# Substitutions in a nanobody designed against a Marinobacter STAS domain protein

The target was a STAS domain-containing protein from Marinobacter, possibly represented here by just one of its domains. The site was a largely helical surface with both hydrophobic and charged side chains, bordered by strands and loops.

Target sequence: MDGYGQGTGSGQEGGSVVTGQAQAQAVNAAGDSLPTFQLAPELLDRDVLALRKLGEGFLAEQGGSACRMDLAGIDRASSVLVSLMLCWKRQAEKQGAALEFTGVSDRLVDLARMGSVADYLGLVG

The binder was a 114-residue nanobody, numbered sequentially along its chain and not by an antibody scheme.

Starting sequence: QVQLQESGGGLVQAGGSLRLSCAASGSISSSNLVGWYRQAPGKQREFVAISYSSLTYDAGSVKGRFTISRDNAKNTVYLQMNSLEPEDTAVYYCNVYRSGKSYWGQGTQVTVSA

Backbone model:
């Protein structure tokens, strides 16, 4: 659904941001409308390579745009999952994209802290 | 809630083809993960193919013989299965992952005779 709040041809009058369509691009929808890749637990369990490639493809589609990966459906913590998150974060950085992880369990945050990567992944702590 | 109903299964000889369909009761968007899984008797359910946005991936076990596609306007997901082998015999399940939840159909039986 196209949310209210998109730039309806108003900010083009030369604000401090030279996007012409900053609101049409970034805020044309609600803030919760950021592109979001949802990690399916079934794929993590059955084919980690496919999951990795899908996340990489998702990021490639975003270019430099902000985006999210949502782990709300993931009930477990593992070093494989932390490794996937690291790979995706590094790719987002190369593209200049802001990548946010959401729905991250306390156990996964703890595992990332044990590996000294929680701050890099943007996890609380 | 999304309800899924698979169809198109049946008995086919090795080397043959089948096309499975999965009708969804709710809207499917390009941001939903849609996929096919299968389960042979006595085995765990295994990944077959998945689609997200313009991306698709097939499991190594199907070696590019199967193609997932979707028609979001019709809320339908397809699996084209070519060069079928007896080892492909299984119940095939459609899956949609959306908003943190997995939705599954009841499955359709595919039987490949030698």
């Amino acid at each position: 659904m196209d949310g209210y709040g998109q730039g309806t041809g108003s900010g083009q009058e030369g604000g401090s941001v030279v996007t012409g369509q900053a609101q049409a691009q970034a805020v044309n929808a609600a803030g919760d409308s950021l592109p979001t890749f949802q990690l399916a637990p079934e794929l993590l369990d059955r084919d980690v390579l496919a999951l990795r490639k899908l996340g990489e493809g998702f990021l490639a589609e975003q270019g430099g745009s902000a985006c999210r990966m949502d782990l709300a459906g993931i009930d477990r913590a593992s070093s494989v999952l932390v490794s996937l998150m690291l790979c995706w974060k590094r790719q987002a950085e190369k593209q200049g994209a802001a990548l946010e992880f959401t729905g991250v369990s306390d156990r996964l945050v703890d595992l990332a802290r044990m590996g000294s990567v929680a701050d890099y992944l943007g996890l609380v702590g | 809630q999304v309800q899924l109903q698979e169809s198109g299964g049946g008995l086919v000889q090795a080397g043959g083809s089948l096309r499975l369909s999965c009708a969804a009761s709710g809207s499917i968007s390009s941001s939903n993960l849609v996929g096919w899984y299968r389960q042979a008797p006595g085995k765990q359910r295994e990944f077959v193919a998945i689609s997200y946005s313009s991306l698709t991936y097939d499991a190594g076990s199907v070696k590019g013989r199967f193609t997932i596609s979707r028609d979001n306007a019709k809320n339908t997901v397809y699996l084209q299965m070519n060069s079928l082998e007896p080892e492909d015999t299984a119940v095939y399940y459609c899956n949609v992952y959306r908003s943190g939840k997995s939705y599954w159909g009841q499955g359709t039986q595919v039987t490949v005779s030698a």

All structures and binding outcomes described here were predicted from models of the complex, and none was measured.

In the starting model, the binder's CDR2 and nearby framework lay along the target's helical surface, while CDR3 followed target residues Gln38 to Glu42. Each mutant was made from, and compared with, the template, meaning the highest-ranking design at that point. All substitutions were in the binder.

## Ser53His

Ser53His had a strongly negative predicted effect. In the template, this CDR2 serine donated a hydrogen bond to the target's Glu61, whereas the mutant could not be placed reliably on the target. A bulky imidazole probably could not reproduce the short reach of the hydroxyl to that carboxylate. Serine stayed.

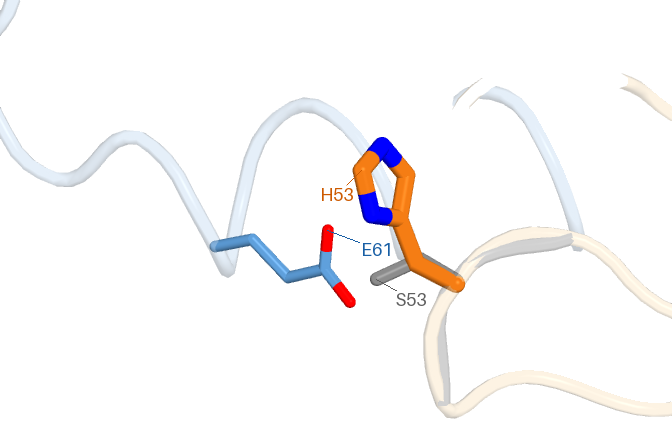
Ser53His beside target Glu61, with the mutant laid onto the template's pose, the old side chain gray, the new one orange and the target's residues blue. Each close-up shows one of several predicted models, with close polar atoms joined by dashes; the text goes by what most predictions agree on, which may be fewer bonds.

## Tyr97Phe + Ser99Ala

The CDR3 double mutant Tyr97Phe + Ser99Ala ranked lower and was dropped. Phe97 still covered the target from Gln38 to Pro41, but lacked the tyrosine's hydrogen bonds to the backbone of Leu39 and Gly73. Ala99 kept the serine's main-chain hydrogen bond to target Gln38. Each substitution removed a hydroxyl, and this mutant could not show which mattered.

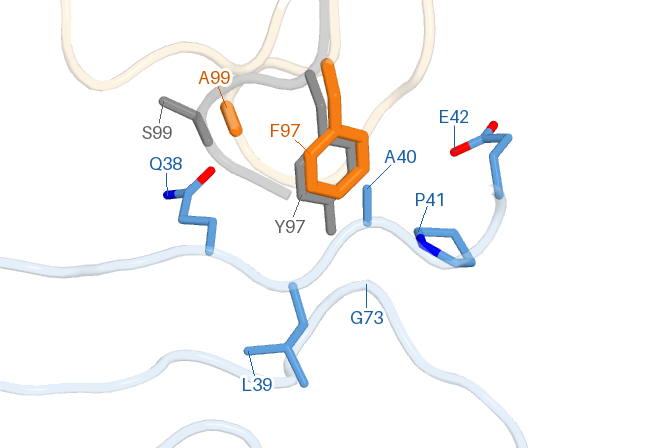
Tyr97Phe + Ser99Ala with target residues Gln38 to Glu42 and Gly73.

## Arg98Tyr

With Arg98Tyr, the modelled interface deteriorated. The CDR3 arginine had only grazed target Gln38, and the tyrosine made no lasting contact. However, the binder shifted, and its Ser99 lost the main-chain hydrogen bond to Gln38. Arg98, which was retained, may have helped indirectly by supporting the shape of the loop.

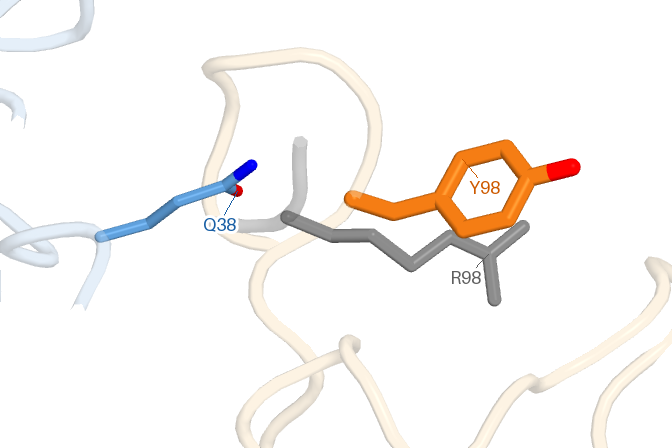
Arg98Tyr near target Gln38.

## Gly100Asn

Gly100Asn made the modelled interaction stronger. The CDR3 glycine had offered just its backbone, to target Gln38. Asparagine reached further, hydrogen bonding to target Asp70 and resting against Ala72 and Gly73, and a neutral amide is a natural donor to a carboxylate. These gains apparently outweighed the loss of contact between binder Tyr37 and target Glu42. This mutant became the template.

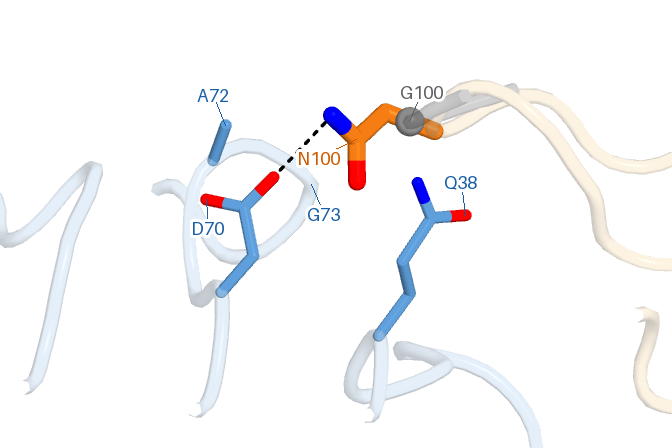
Gly100Asn with target Gln38, Asp70, Ala72 and Gly73.

## Leu55Asn

Leu55Asn ranked far lower and was discarded. The CDR2 leucine had lain against Gly57 and Glu61 on the target helix, and the mutant had no dependable binding pose. A glycine leaves a shallow hollow on a helix that an aliphatic side chain can cover, and a polar amide was presumably a poor substitute there.

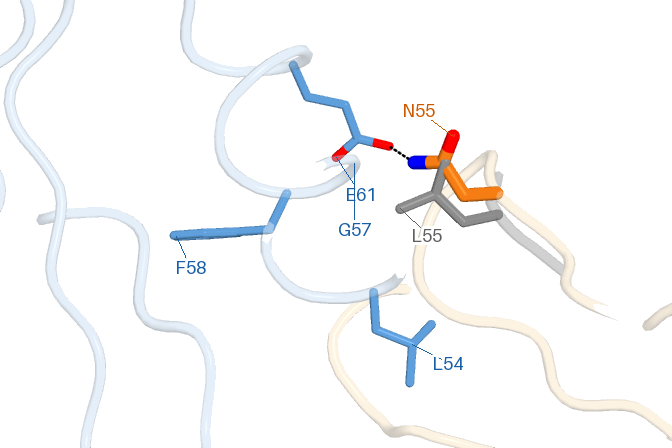
Leu55Asn with target Leu54, Gly57, Phe58 and Glu61.

## Asn100Asp

The predicted effect of Asn100Asp was strongly negative. Asn100 had engaged target Asp70, Ala72 and Gly73, but with aspartate the model settled on no convincing arrangement. The two side chains are nearly the same shape, so chemistry was the likely cause: a hydrogen-bond donor became a negative charge beside Asp70. Asparagine was kept.

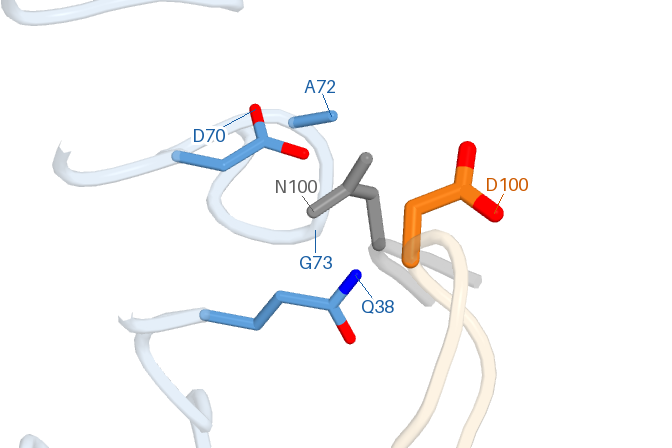
Asn100Asp with target Gln38, Asp70, Ala72 and Gly73.

## Tyr97Phe

Alone, Tyr97Phe left the ranking essentially unchanged, and the template stood. The ring still covered target Gln38 to Pro41, without the hydrogen bond to the Leu39 backbone. Elsewhere, binder Asn100 gained a hydrogen bond to the backbone of target Gly73, and binder Leu55 exchanged contact with Glu61 for Leu54. The hydroxyl thus looked dispensable. That cast suspicion on Ser99Ala in the earlier pair, although the template had since changed.

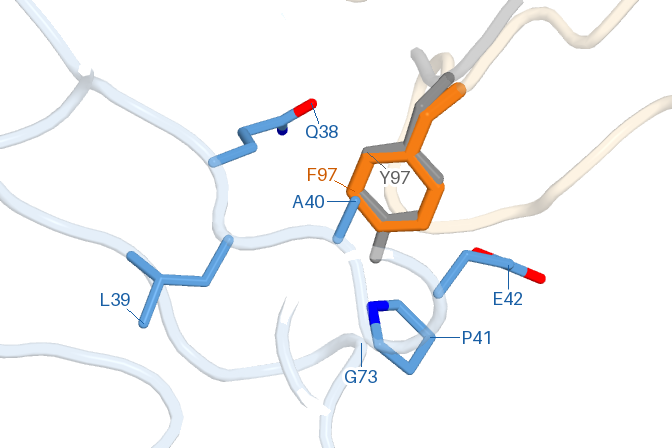
Tyr97Phe with target Gln38 to Glu42 and Gly73.

## Leu33Gln

The modelled interface improved with Leu33Gln, which was carried forward. The CDR1 leucine had leaned on target Phe37, while the glutamine hydrogen bonded to the backbone of Gln38. Exposed strand backbone offers polar groups that an amide can satisfy and a leucine cannot. The benefit may also have come from a closer overall fit, since binder Tyr37 regained target Glu42, and binder Tyr52 and Leu55 both met target Leu54.

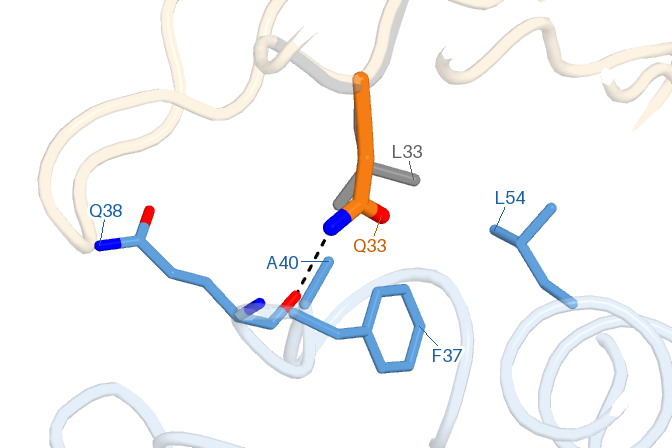
Leu33Gln with target Phe37, Gln38, Ala40 and Leu54, the old binder laid onto the new pose.

## Tyr97Arg

Tyr97Arg made the modelled interaction much weaker. The tyrosine had spread across target Gln38 to Pro41 and hydrogen bonded to the Leu39 backbone, whereas the arginine mutant found no well-defined position. Since phenylalanine had been tolerated, this mostly nonpolar stretch seemed to favor a flat ring over a flexible, charged chain. Tyrosine remained.

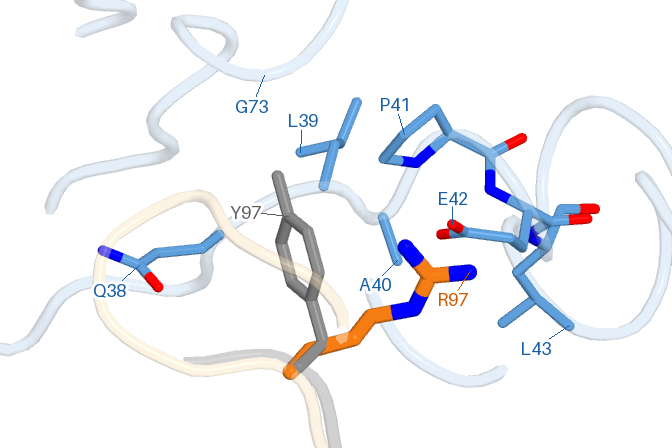
Tyr97Arg, laid onto the template's pose, with target Gln38 to Leu43 and Gly73.

## Ser99Gly + Asn100Glu

Ser99Gly + Asn100Glu ranked far below the template and was set aside. Both original residues had bonded to target Gln38 through their backbones, and Asn100 had also engaged Asp70, Ala72 and Gly73. Gly99 held no stable contact, and Glu100 only brushed Asp70. The binder moved, separating its Tyr97 from target Leu39 and breaking the hydrogen bond between its Arg45 backbone and target Arg46. Repulsion from Asp70 would agree with the aspartate result, but a loop loosened by glycine could also have contributed.

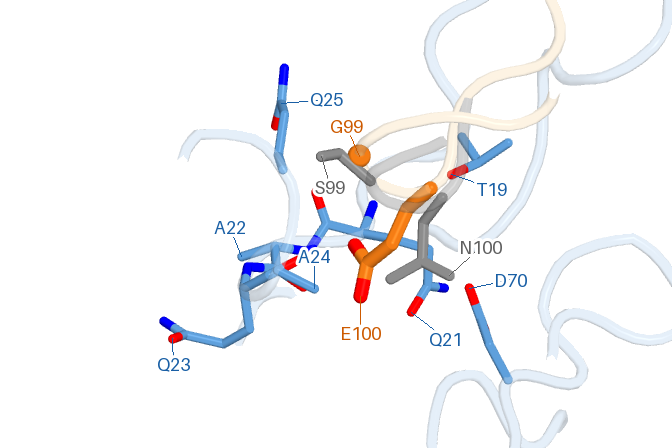
Ser99Gly + Asn100Glu with target Asp70, Thr19 and Gln21 to Gln25, the old binder laid onto the new pose.

## Tyr52His + Tyr97Phe

Combining Tyr52His + Tyr97Phe caused the modelled interface to deteriorate sharply, so neither was adopted. In CDR2, Tyr52 had contacted target Phe37, Leu54 and Phe58 and hydrogen bonded to the Thr36 backbone. Histidine retained only Phe37, while Phe97 again kept its packing without the Leu39 bond. Binder Gln33 lost its bond to target Gln38, although binder Ser54 gained a main-chain bond to Glu61. The smaller, more polar histidine looked the likelier cause, given its hydrophobic surroundings.

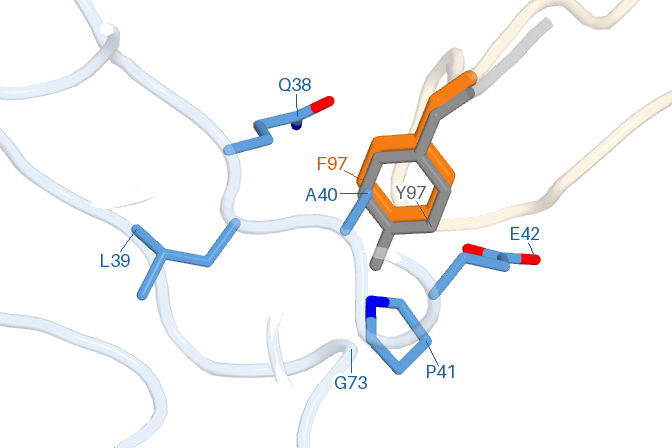
The Tyr97Phe substitution of this mutant with target Gln38 to Glu42 and Gly73.

## Tyr97Phe on the Gln33 template

Tested singly on this template, Tyr97Phe had a neutral predicted effect and was not taken up. Contact with target Gln38 to Pro41 persisted, and the Leu39 hydrogen bond disappeared at no evident cost. This pointed to His52, alone or in combination, as the source of the preceding drop.

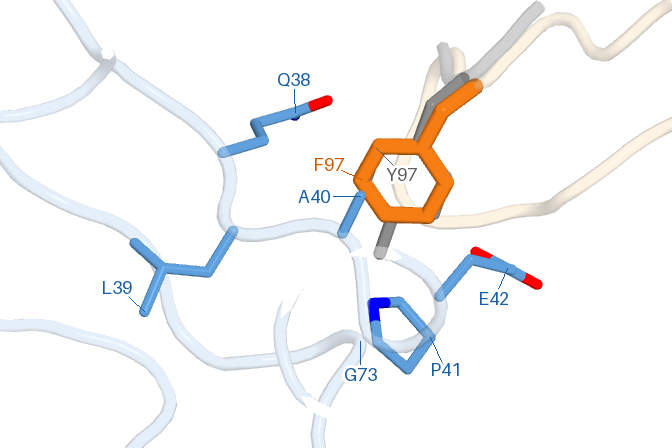
Tyr97Phe with target Gln38 to Glu42 and Gly73.

## Ser99Phe

With Ser99Phe, the modelled interaction became far weaker. Serine had held target Gln38 through its main chain, and the mutant could not be docked with any certainty. Phenylalanine has the same backbone groups, so its bulk may have crowded the interface or distorted CDR3. The template was unchanged.

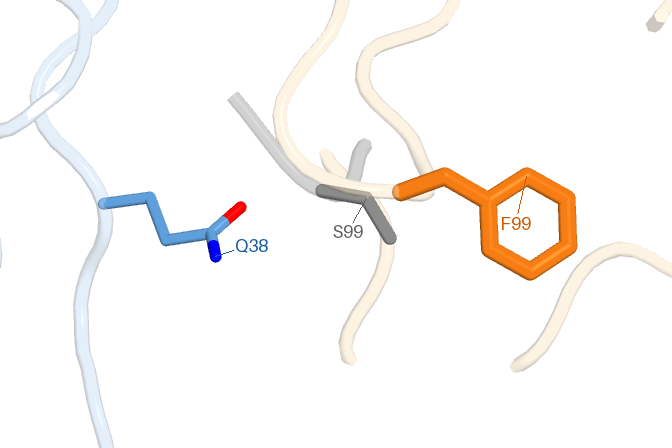
Ser99Phe near target Gln38, laid onto the template's pose.

## Tyr52Phe

Tyr52Phe ranked about level with the template and did not replace it. Phenylalanine gave up the hydrogen bond to the target's Thr36 backbone but stayed against Phe37, Leu54 and Phe58. Binder Gln33 picked up contact with target Phe37, and binder Ser54 a main-chain bond to Glu61. Hydrophobic coverage appeared to matter more here than the hydroxyl.

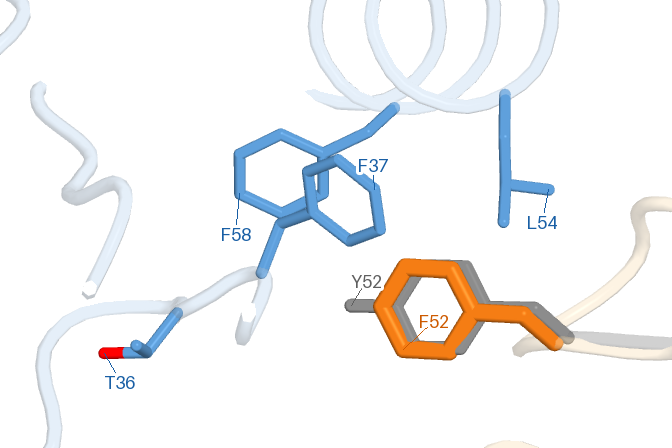
Tyr52Phe with target Thr36, Phe37, Leu54 and Phe58.

## Tyr52Ala + Ser53Asn

Tyr52Ala + Ser53Asn had a large negative predicted effect and was abandoned. Ala52 scarcely reached target Leu54 and lost the tyrosine's other partners. Asn53 touched target Glu61 without the serine's hydrogen bond. Either the uncovered hydrophobic patch or the missing bond could have been responsible, as could both.

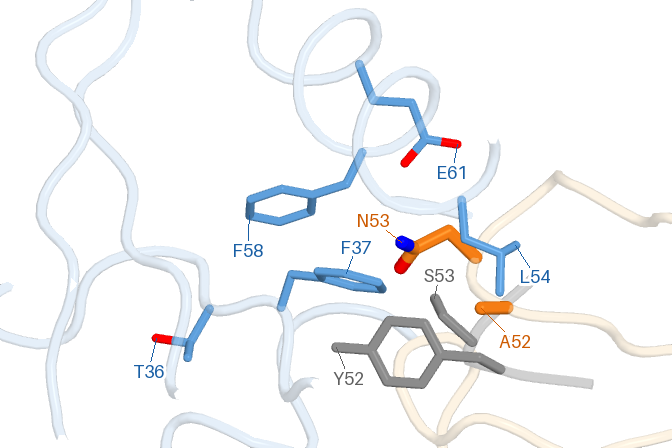
Tyr52Ala + Ser53Asn with target Thr36, Phe37, Leu54, Phe58 and Glu61.

## Tyr52Met + Tyr57Gln

Tyr52Met + Tyr57Gln ranked higher and became the template. Methionine lost the bond to target Thr36 but preserved contact with Phe37, Leu54 and Phe58. Also in CDR2, Gln57 kept the tyrosine's contact with target Lys53 and added Leu54. Binder Gln33 now touched target Phe37, and binder Leu55 reached Phe58. Replacing rigid rings with flexible chains may have let the loop settle more closely, though neither substitution was tested alone.

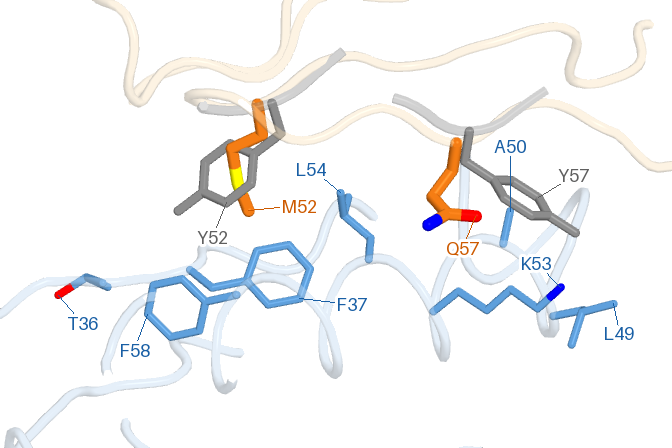
Tyr52Met + Tyr57Gln with target Thr36, Phe37, Leu49, Ala50, Lys53, Leu54 and Phe58.

## The resulting design

The best design overall carried Leu33Gln + Tyr52Met + Tyr57Gln + Gly100Asn. It ranked far above the starting nanobody, and its interface was predicted with confidence.

Final sequence: QVQLQESGGGLVQAGGSLRLSCAASGSISSSNQVGWYRQAPGKQREFVAISMSSLTQDAGSVKGRFTISRDNAKNTVYLQMNSLEPEDTAVYYCNVYRSNKSYWGQGTQVTVSA

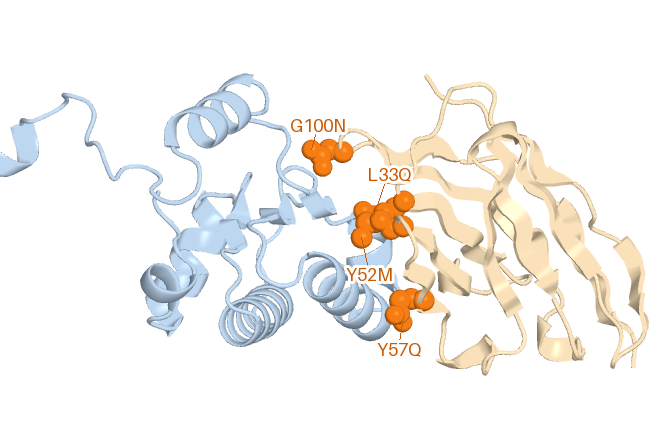
The final complex, with the target pale blue, the binder pale orange and the side chains that differ from the start as orange spheres.

## What this target wanted from a binder

The predictions favored hydrophobic cover for the target's Phe37, Leu54, Gly57 and Phe58. That meant leucine at binder position 55 and a sizeable, largely nonpolar residue at 52: tyrosine, phenylalanine, or methionine accompanied by Gln57. Over target Gln38 to Pro41, they favored an aromatic ring at binder position 97, with its hydroxyl optional.

Around these patches, the models preferred neutral hydrogen-bonding side chains on the binder: Gln33 for the backbone of target Gln38, Ser53 for Glu61, and Asn100 for Asp70. Binder Phe47 and Ile50 lay on the helical surface, Ser54 bonded to target Glu61, and Tyr37, Ser102 and Trp104 gathered around target Glu42, but these positions were never varied.

The predictions argued against negative charge at binder position 100, arginine at 97, tyrosine at 98, asparagine at 55, and bulky rings at 53 or 99. Mutants with histidine or alanine at 52 also fared poorly, though each carried a second substitution.